# Side chains at the interface of a minibinder and a HutD-family protein

The surface this binder covers, on a HutD-family protein from Bacillota, is a set of β-strands rich in charged and polar side chains, bordered by a short helix and by loops bearing a tryptophan and two prolines. The 67-residue minibinder meets it with three helices and the loop that follows them.

Target sequence: MTLTHLTPADYVTTQWSGGATTQLAIAPKGAVYADRDFLWRLSSATVELDESDFTPLPAYDRVISTLRGDMVLAHNGGERLTLHPYEIHDFSGADDTHSWGRCTDFNLMLRRGQCRGCVTAHFPHGTETLALHAGETALLFCGEGSVTLHAGTETLTLAAHESALIGDAPAQLTVEGSAKLMLAQMYR

Starting binder: MPEYTAEEIARIKALRVITAYLIDYFAQPGGSGEAERMRKALLSLLAVLDPDDADGSDRVASRRLRR

This is the structural model for those sequences.
């Protein structure tokens, strides 16, 4: 098992015409998003425009959510879907996806055929046990509040906007505190 | 911000999509040096079509519709 404490100082932030995109983590280590050959990527973007498009990523599955503000989505000119904070939505990067609303998003990209994954929201108030895919990769992001996590024999405290990257994961993760969390799991 | 007709918006979106598919096609494992050169050229084209993406953003500003 590996356990890496990530803070805002560890993230990579890039400005875009509608806000900022913060890359929390990317795999394999040292991969560059623009090269389109990464296994998975986790990011959070501020969206300071009333409308924006998602970049086409035909080789990737995407999992989208918001941390603040609502997001309205439509795929391929279809029905609109509203996401409220900490709601999770899966879609294909091959879709033509349009977005309305100002928000802070949370986005996982998974190279189709090479990596599967999911995002789940958790709101501990006290102690909570989370199931992980043993031997795989997880990232626990603290959106609000704080938690102390226990993974195997390791302990780590996350403040807001901090995360824990867990490699060769145990079967369970215990969290203690009061927080709004996003758990991303990346597995074969 | 520049304004576009509905047709211009549709053309730009179509170019982004096909460019993205071609980048993925030439990024397949075991590719030749020619495939890598094509991929690099397509990445350069994508940077023109979608500058925010080239800088690491997975979102682009919606183009304003001309009235």
């Amino acid at each position: 098992m590996t356990l890496t404490h990530l803070t805002p100082a560890d993230y990579v932030t890039t400005q875009w015409s509608g806000g900022a995109t913060t890359q929390l983590a990317i795999a394999p280590k040292g991969a560059v998003y623009a090269d389109r050959d990464f296994l998975w990527r986790l990011s959070s973007a501020t969206v300071e425009l009333d409308e924006s498009d998602f970049t086409p990523l035909p080789a990737y599955d995407r999992v989208i959510s918001t941390l603040r503000g609502d997001m309205v989505l439509a795929h391929n000119g279809g029905e609109r879907l509203t996401l409220h904070p900490y709601e999770i939505h899966d879609f294909s990067g091959a879709d033509d996806t349009h977005s309305w609303g100002r928000c802070t998003d949370f986005n996982l990209m998974l190279r189709r055929g090479q990596c599967r994954g999911c995002v789940t929201a958790h709101f501990p108030h006290g102690t909570e046990t989370l199931a992980l895919h043993a031997g795989e990769t997880a990232l626990l992001f603290c959106g609000e509040g704080s938690v102390t996590l226990h993974a195997g024999t390791e302990t780590l405290t996350l403040a807001a906007h901090e995360s824990a990257l867990i490699g060769d994961a145990p079967a369970q993760l215990t969290v203690e505190g009061s927080a709004k969390l996003m758990l991303a799991q990346m597995y074969r | 911000m520049p304004e576009y007709t509905a047709e211009e918006i549709a053309r730009i979106k179509a170019l982004r999509v096909i460019t993205a598919y071609l980048i993925d096609y030439f990024a397949q494992p075991g590719g030749s040096g020619e495939a890598e050169r094509m991929r690099k050229a397509l990445l350069s084209l994508l940077a023109v079509l979608d500058p925010d993406d080239a800088d690491g953003s997975d979102r682009v500003a919606s183009r304003r519709l001309r009235r």

All structures and binding outcomes here are computed predictions, and none has been measured experimentally. Each mutant is compared with the parent, meaning the best design so far, and its substitutions are carried forward only if it ranks better.

## Helices 1 and 2 and the loop over the strands

The first mutant is D24→N/D58→Q. In helix 1, binder D24 rests against target A59. In the loop, binder D58 forms a salt bridge with target R62 and hydrogen bonds with N107 and T55. Predicted binding is essentially unchanged. Q58 keeps the backbone bonds to target T55 and trades R62 and N107 for hydrogen bonds to R41 and S43, so one polar network may compensate for the other.

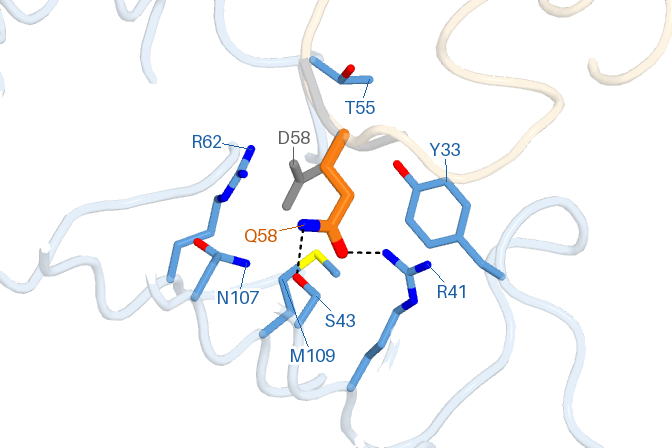
D58→Q, with the old side chain in gray, the new one in orange, and target residues including R41, S43, R62 and N107 in blue. Each close-up shows one of several predicted models, with close polar atoms joined by dashes; the description keeps to bonds found in a majority of the models.

S57→F replaces a loop serine that lies against target W16 and hydrogen-bonds to T21. This mutant ranks far worse and cannot be placed on the target with confidence. A rigid aromatic ring is probably too bulky for the site.

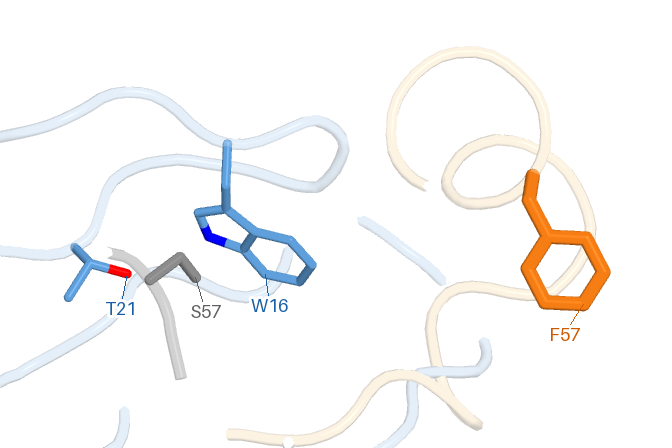
S57→F laid onto the parent's pose, beside target W16 and T21.

In helix 1, I23→E changes a side chain that leans on target R36. Predicted binding is reduced, and no reliable bound arrangement emerges. Although glutamate can pair with arginine, this position may need nonpolar contact with the arginine's long side chain.

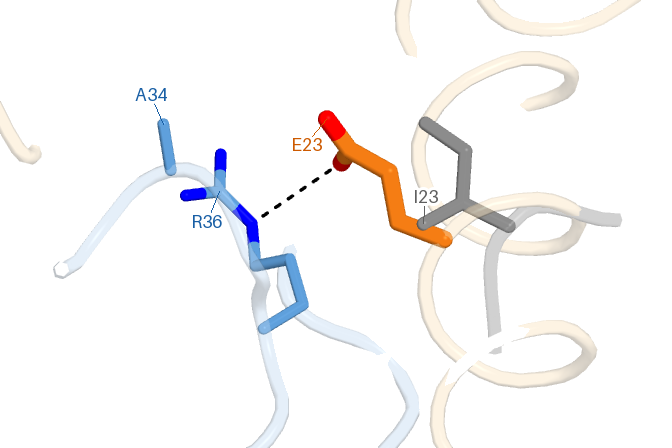
I23→E near target A34 and R36.

L43→F/L46→I alters two helix 2 leucines, the first grazing target A34 and D35, the second R36. The pair ranks about level with the parent. F43 settles against all three target residues while I46 has no lasting contact, so the effects may be small or may cancel.

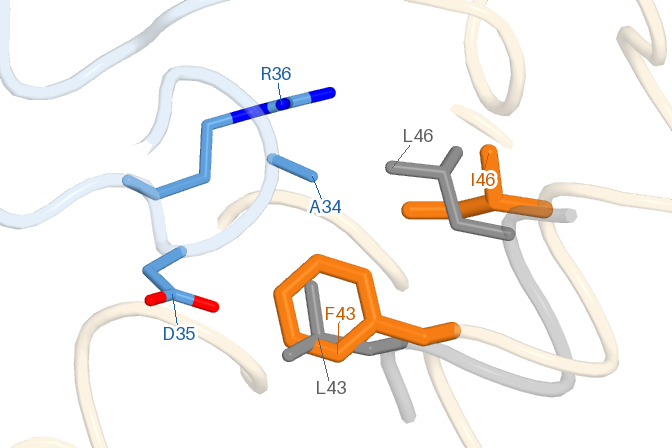
L43→F/L46→I with target A34, D35 and R36.

D24→S shortens the helix 1 residue that sits against target A59. Predicted affinity hardly moves. Serine only brushes target R36, A59 and R111, which, together with the earlier asparagine, suggests that no charge is needed here.

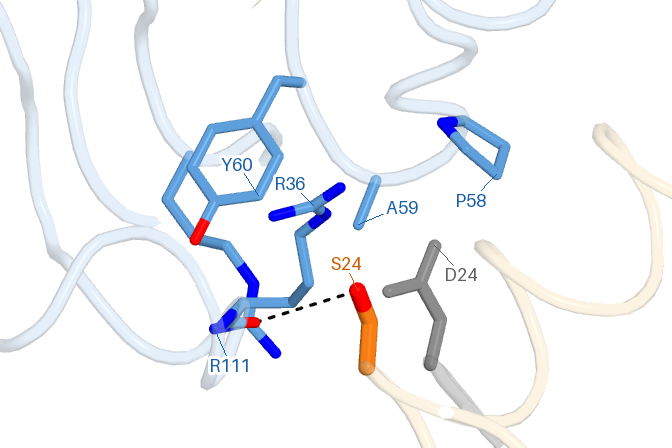
D24→S among target R36, P58, A59, Y60 and R111.

## Helix 3 and the contacts around it

D55→Q changes a helix 3 residue whose backbone hydrogen-bonds to target T14. Predicted binding is greatly improved, and this mutant becomes the parent. Glutamine makes the same backbone bond and adds no contact, so the contacts do not explain the gain. One possibility is reduced charge repulsion in a stretch that also holds binder D52, D53 and D58.

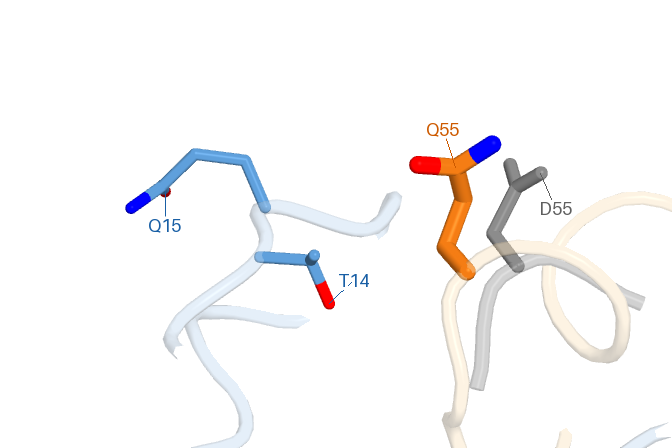
D55→Q beside target T14 and Q15.

K13→I swaps the helix 1 lysine that forms a salt bridge with target D96. The mutant is predicted to bind worse. Isoleucine finds no stable partner, and the missing charge pair is the likely cost.

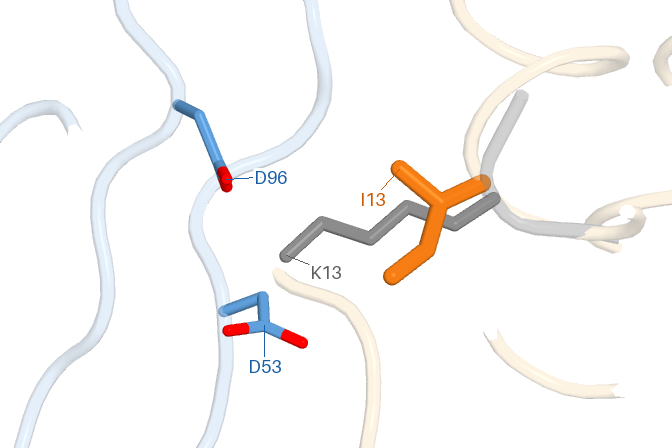
K13→I with target D53 and D96.

Next is L43→P, at a helix 2 leucine that touches target D35 in this parent. Predicted affinity decreases. Proline loses that contact, and binder R39 no longer hydrogen-bonds to the backbone of target D35. Lacking an amide hydrogen, proline probably distorts the helix that presents both residues.

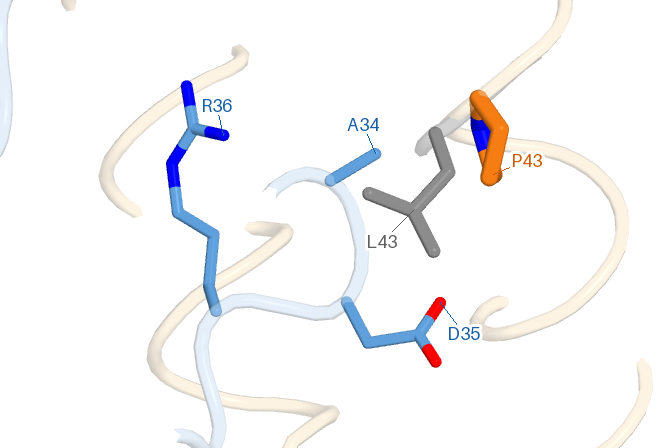
L43→P near target A34, D35 and R36.

S57→M/R59→L changes two loop residues that touch target W16. Binder R59 also lies against target V47 and F54, hydrogen-bonds to S52, S99 and T55, and pairs with D105. The double mutant ranks worse. M57 contacts target T14 and W16, while L59 retains only V47 and F54. Losing arginine's polar network is a plausible cause, but neither substitution is tested alone.

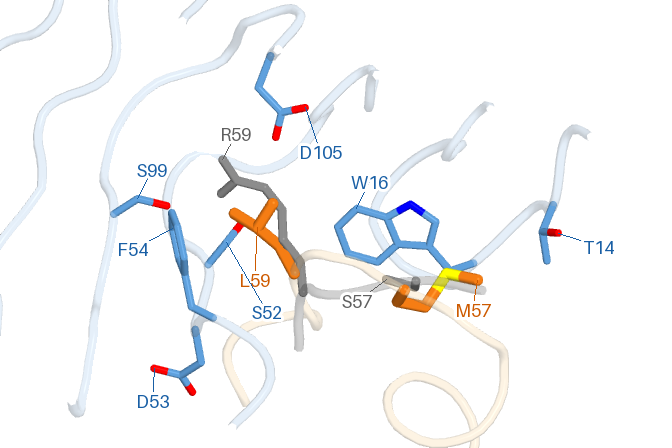
S57→M/R59→L with target residues including T14, W16, F54, S99 and D105.

In helix 3, D53→W replaces the binder aspartate that pairs with target R36. Predicted binding stays about the same. The indole lies against target Y33, A34 and R36, and binder L43 and L46 now reach R36 too. This added packing may offset the lost salt bridge.

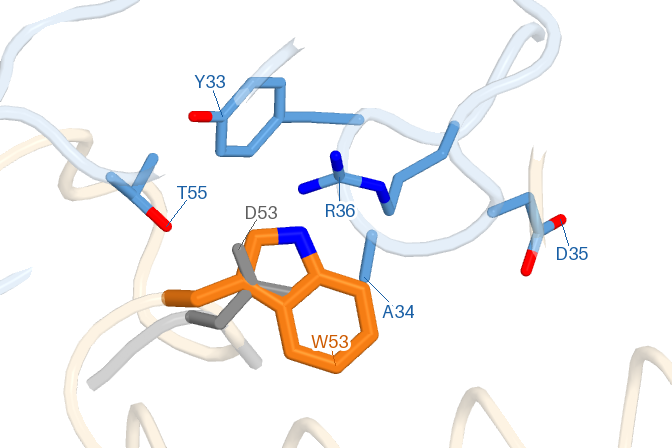
Binder D53→W with target residues including Y33, A34 and R36.

Q55→H puts a ring on the residue whose backbone bonds to target T14. Predicted binding is reduced. That bond survives, so the contacts offer no clear reason, although histidine may suit the short helix less well than glutamine.

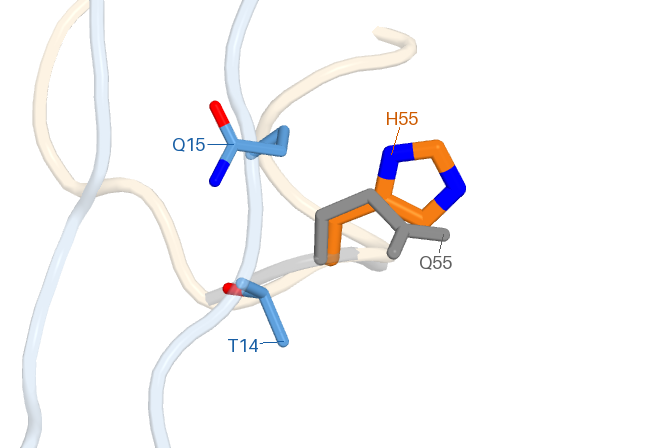
Q55→H beside target T14 and Q15.

## The far end of the loop and the surface of helix 2

S62→P replaces a loop serine that hydrogen-bonds to the backbone of target E51. The mutant ranks better and is the new parent. Proline only skims target L49, E51 and S52, while binder K13 gains a salt bridge with target D53. By restricting the backbone, proline may hold the loop closer to its bound shape.

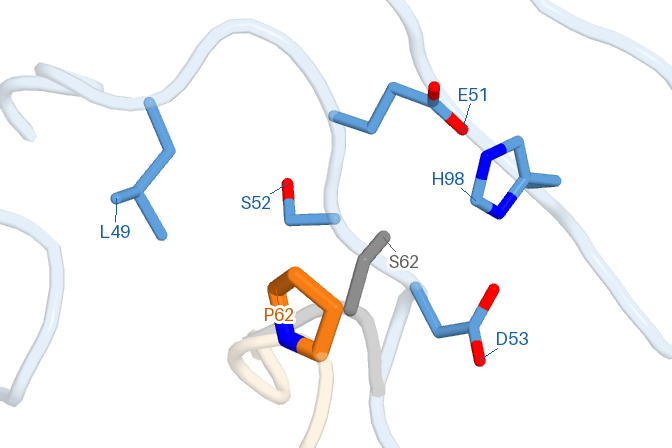
S62→P with target L49, E51, S52, D53 and H98.

S44→E/R63→L changes a helix 2 residue and a loop residue, neither in steady contact with the target. Predicted affinity increases, and both substitutions are carried forward. The new side chains make no lasting contact either, but binder D58 gains a salt bridge with target R41 and hydrogen bonds to S43 and R62. Meanwhile, binder K13 loses target D96 and binder A20 loses target P56. The benefit appears indirect and cannot be assigned to either substitution.

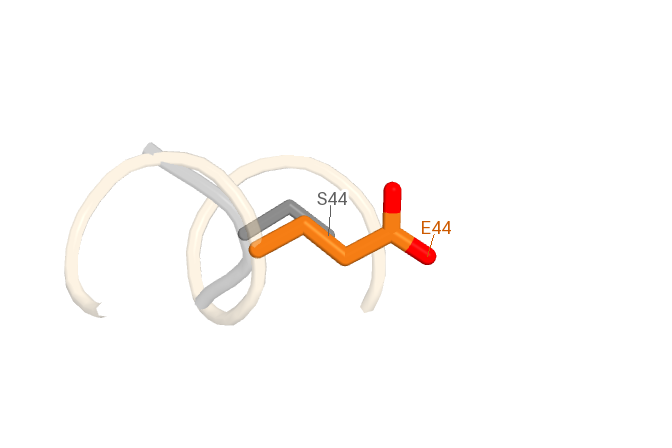
S44→E, with no target residue close enough to be drawn.

## Helix 3, helix 1 and the start of the loop

Q55→D restores the starting residue at the backbone contact with target T14. The mutant is predicted to bind far worse. The bond remains, but binder R59 loses its packing with target V47, as does binder V60 with target D53. This mirrors the earlier exchange and suggests that position 55 influences how the loop sits.

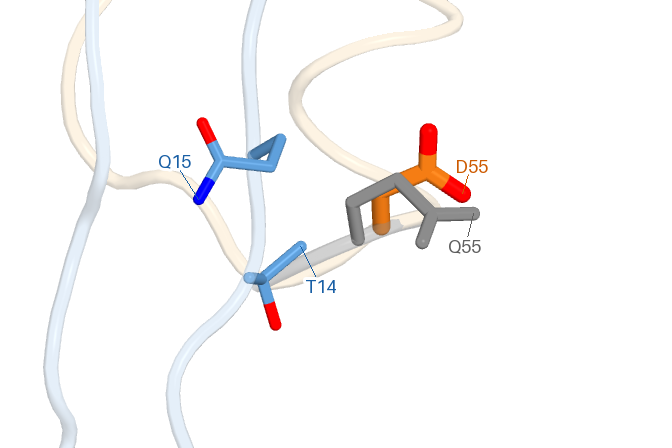
Q55→D beside target T14 and Q15.

Y21→F removes the hydroxyl from a helix 1 ring that rests on target P58. The ranking is essentially unchanged. Phenylalanine keeps that contact and also reaches target A94, so the hydroxyl seems dispensable.

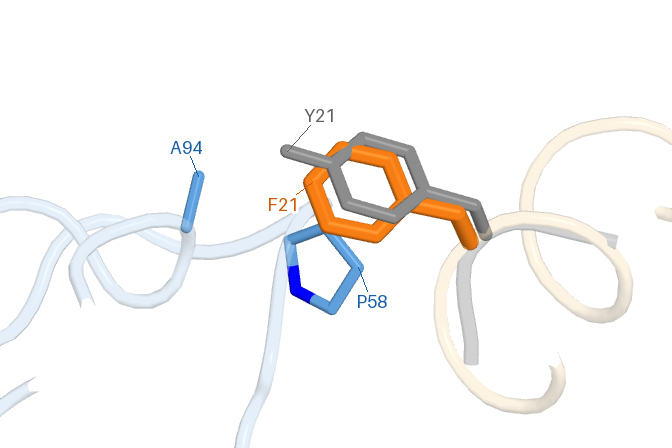
Y21→F with target P58 and A94.

G56→S adds a side chain to the loop glycine whose backbone hydrogen-bonds to target R41. Predicted binding is sharply reduced. Serine engages target T14 and Q15 instead, and binder D52 gives up target W16 and S17, which binder D53 now contacts. Glycine probably permits a turn that serine cannot easily adopt, so the substitution shifts helix 3.

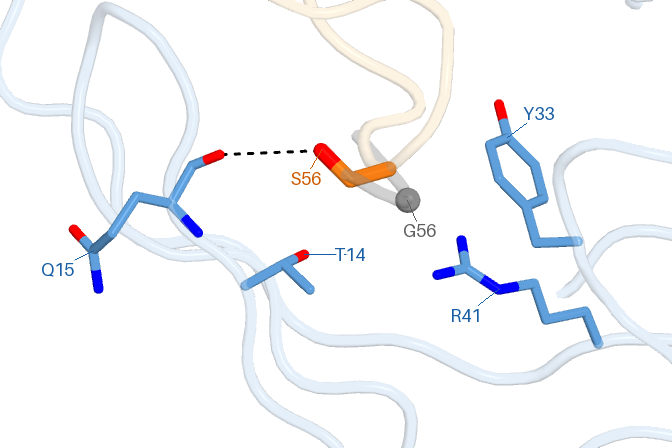
G56→S among target T14, Q15, Y33 and R41.

With D53→A, the binder aspartate paired with target R36 is trimmed to a methyl side chain. This mutant ranks far worse. Alanine makes only glancing contact with target Y33, R36 and T55, and binder D58 loses its bonds to target R41 and S43. Since tryptophan is tolerated in an earlier parent, the position seems to need a side chain that engages target R36, whether by charge or by packing.

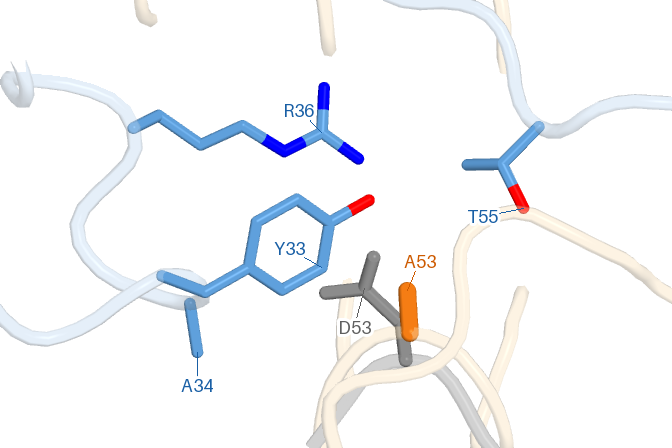
Binder D53→A with target Y33, A34, R36 and T55.

D58→N neutralizes the loop aspartate, which now forms salt bridges with target R41 and R62 and hydrogen-bonds to S43 and N107. Predicted affinity decreases. Asparagine hydrogen-bonds to target S43, T55 and R62, but both salt bridges and the N107 bond disappear. Attraction to the arginines apparently outweighs repulsion from nearby target D105. The earlier glutamine may have been tolerated because it reaches farther, or because that parent had no R41 salt bridge to lose.

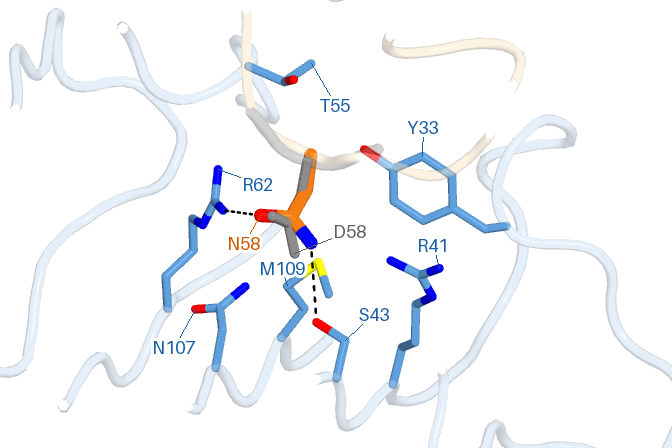
D58→N with target residues including R41, S43, R62 and N107.

## The whole interface

The best design carries D55→Q, S62→P and S44→E/R63→L. It ranks far better than the starting binder, and its interface is predicted with confidence.

Final binder: MPEYTAEEIARIKALRVITAYLIDYFAQPGGSGEAERMRKALLELLAVLDPDDAQGSDRVAPLRLRR

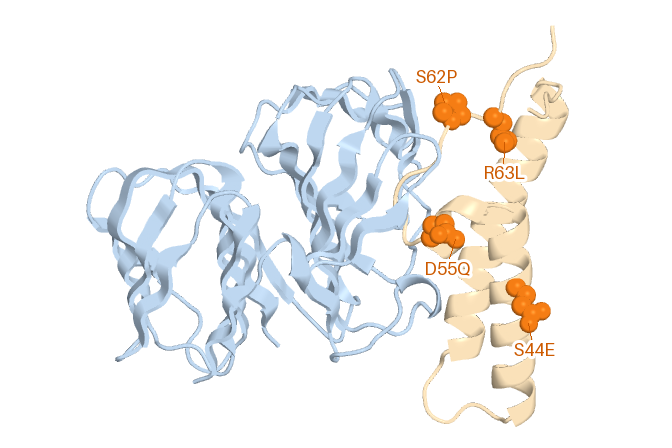
The final complex, with the target in pale blue, the binder in pale orange, and side chains that differ from the start as orange spheres.

The predictions favor a binder anchored by helix 3 and the following loop. Binder D52 meets target W16 and S17, and position 53 needs a side chain that engages target R36. Glutamine is the best residue tried at 55, followed in the chain by glycine at 56 and a small serine at 57. Aspartate at 58 complements target R41 and R62, while arginine at 59 combines packing with a salt bridge to target D105. Proline is favored at 62, and E44 and L63 are favored as a pair.

On the other helices, the predictions favor lysine at 13 near the target's aspartates, a nonpolar residue at 23 against target R36, and a helix-compatible hydrophobic residue at 43. Position 21 accepts tyrosine or phenylalanine, and 24 tolerates neutral polar residues.

They disfavor aspartate or histidine at 55, a side chain at 56, a bulky ring at 57, alanine at 53, asparagine at 58 and the M57/L59 combination, along with isoleucine at 13, glutamate at 23 and proline at 43.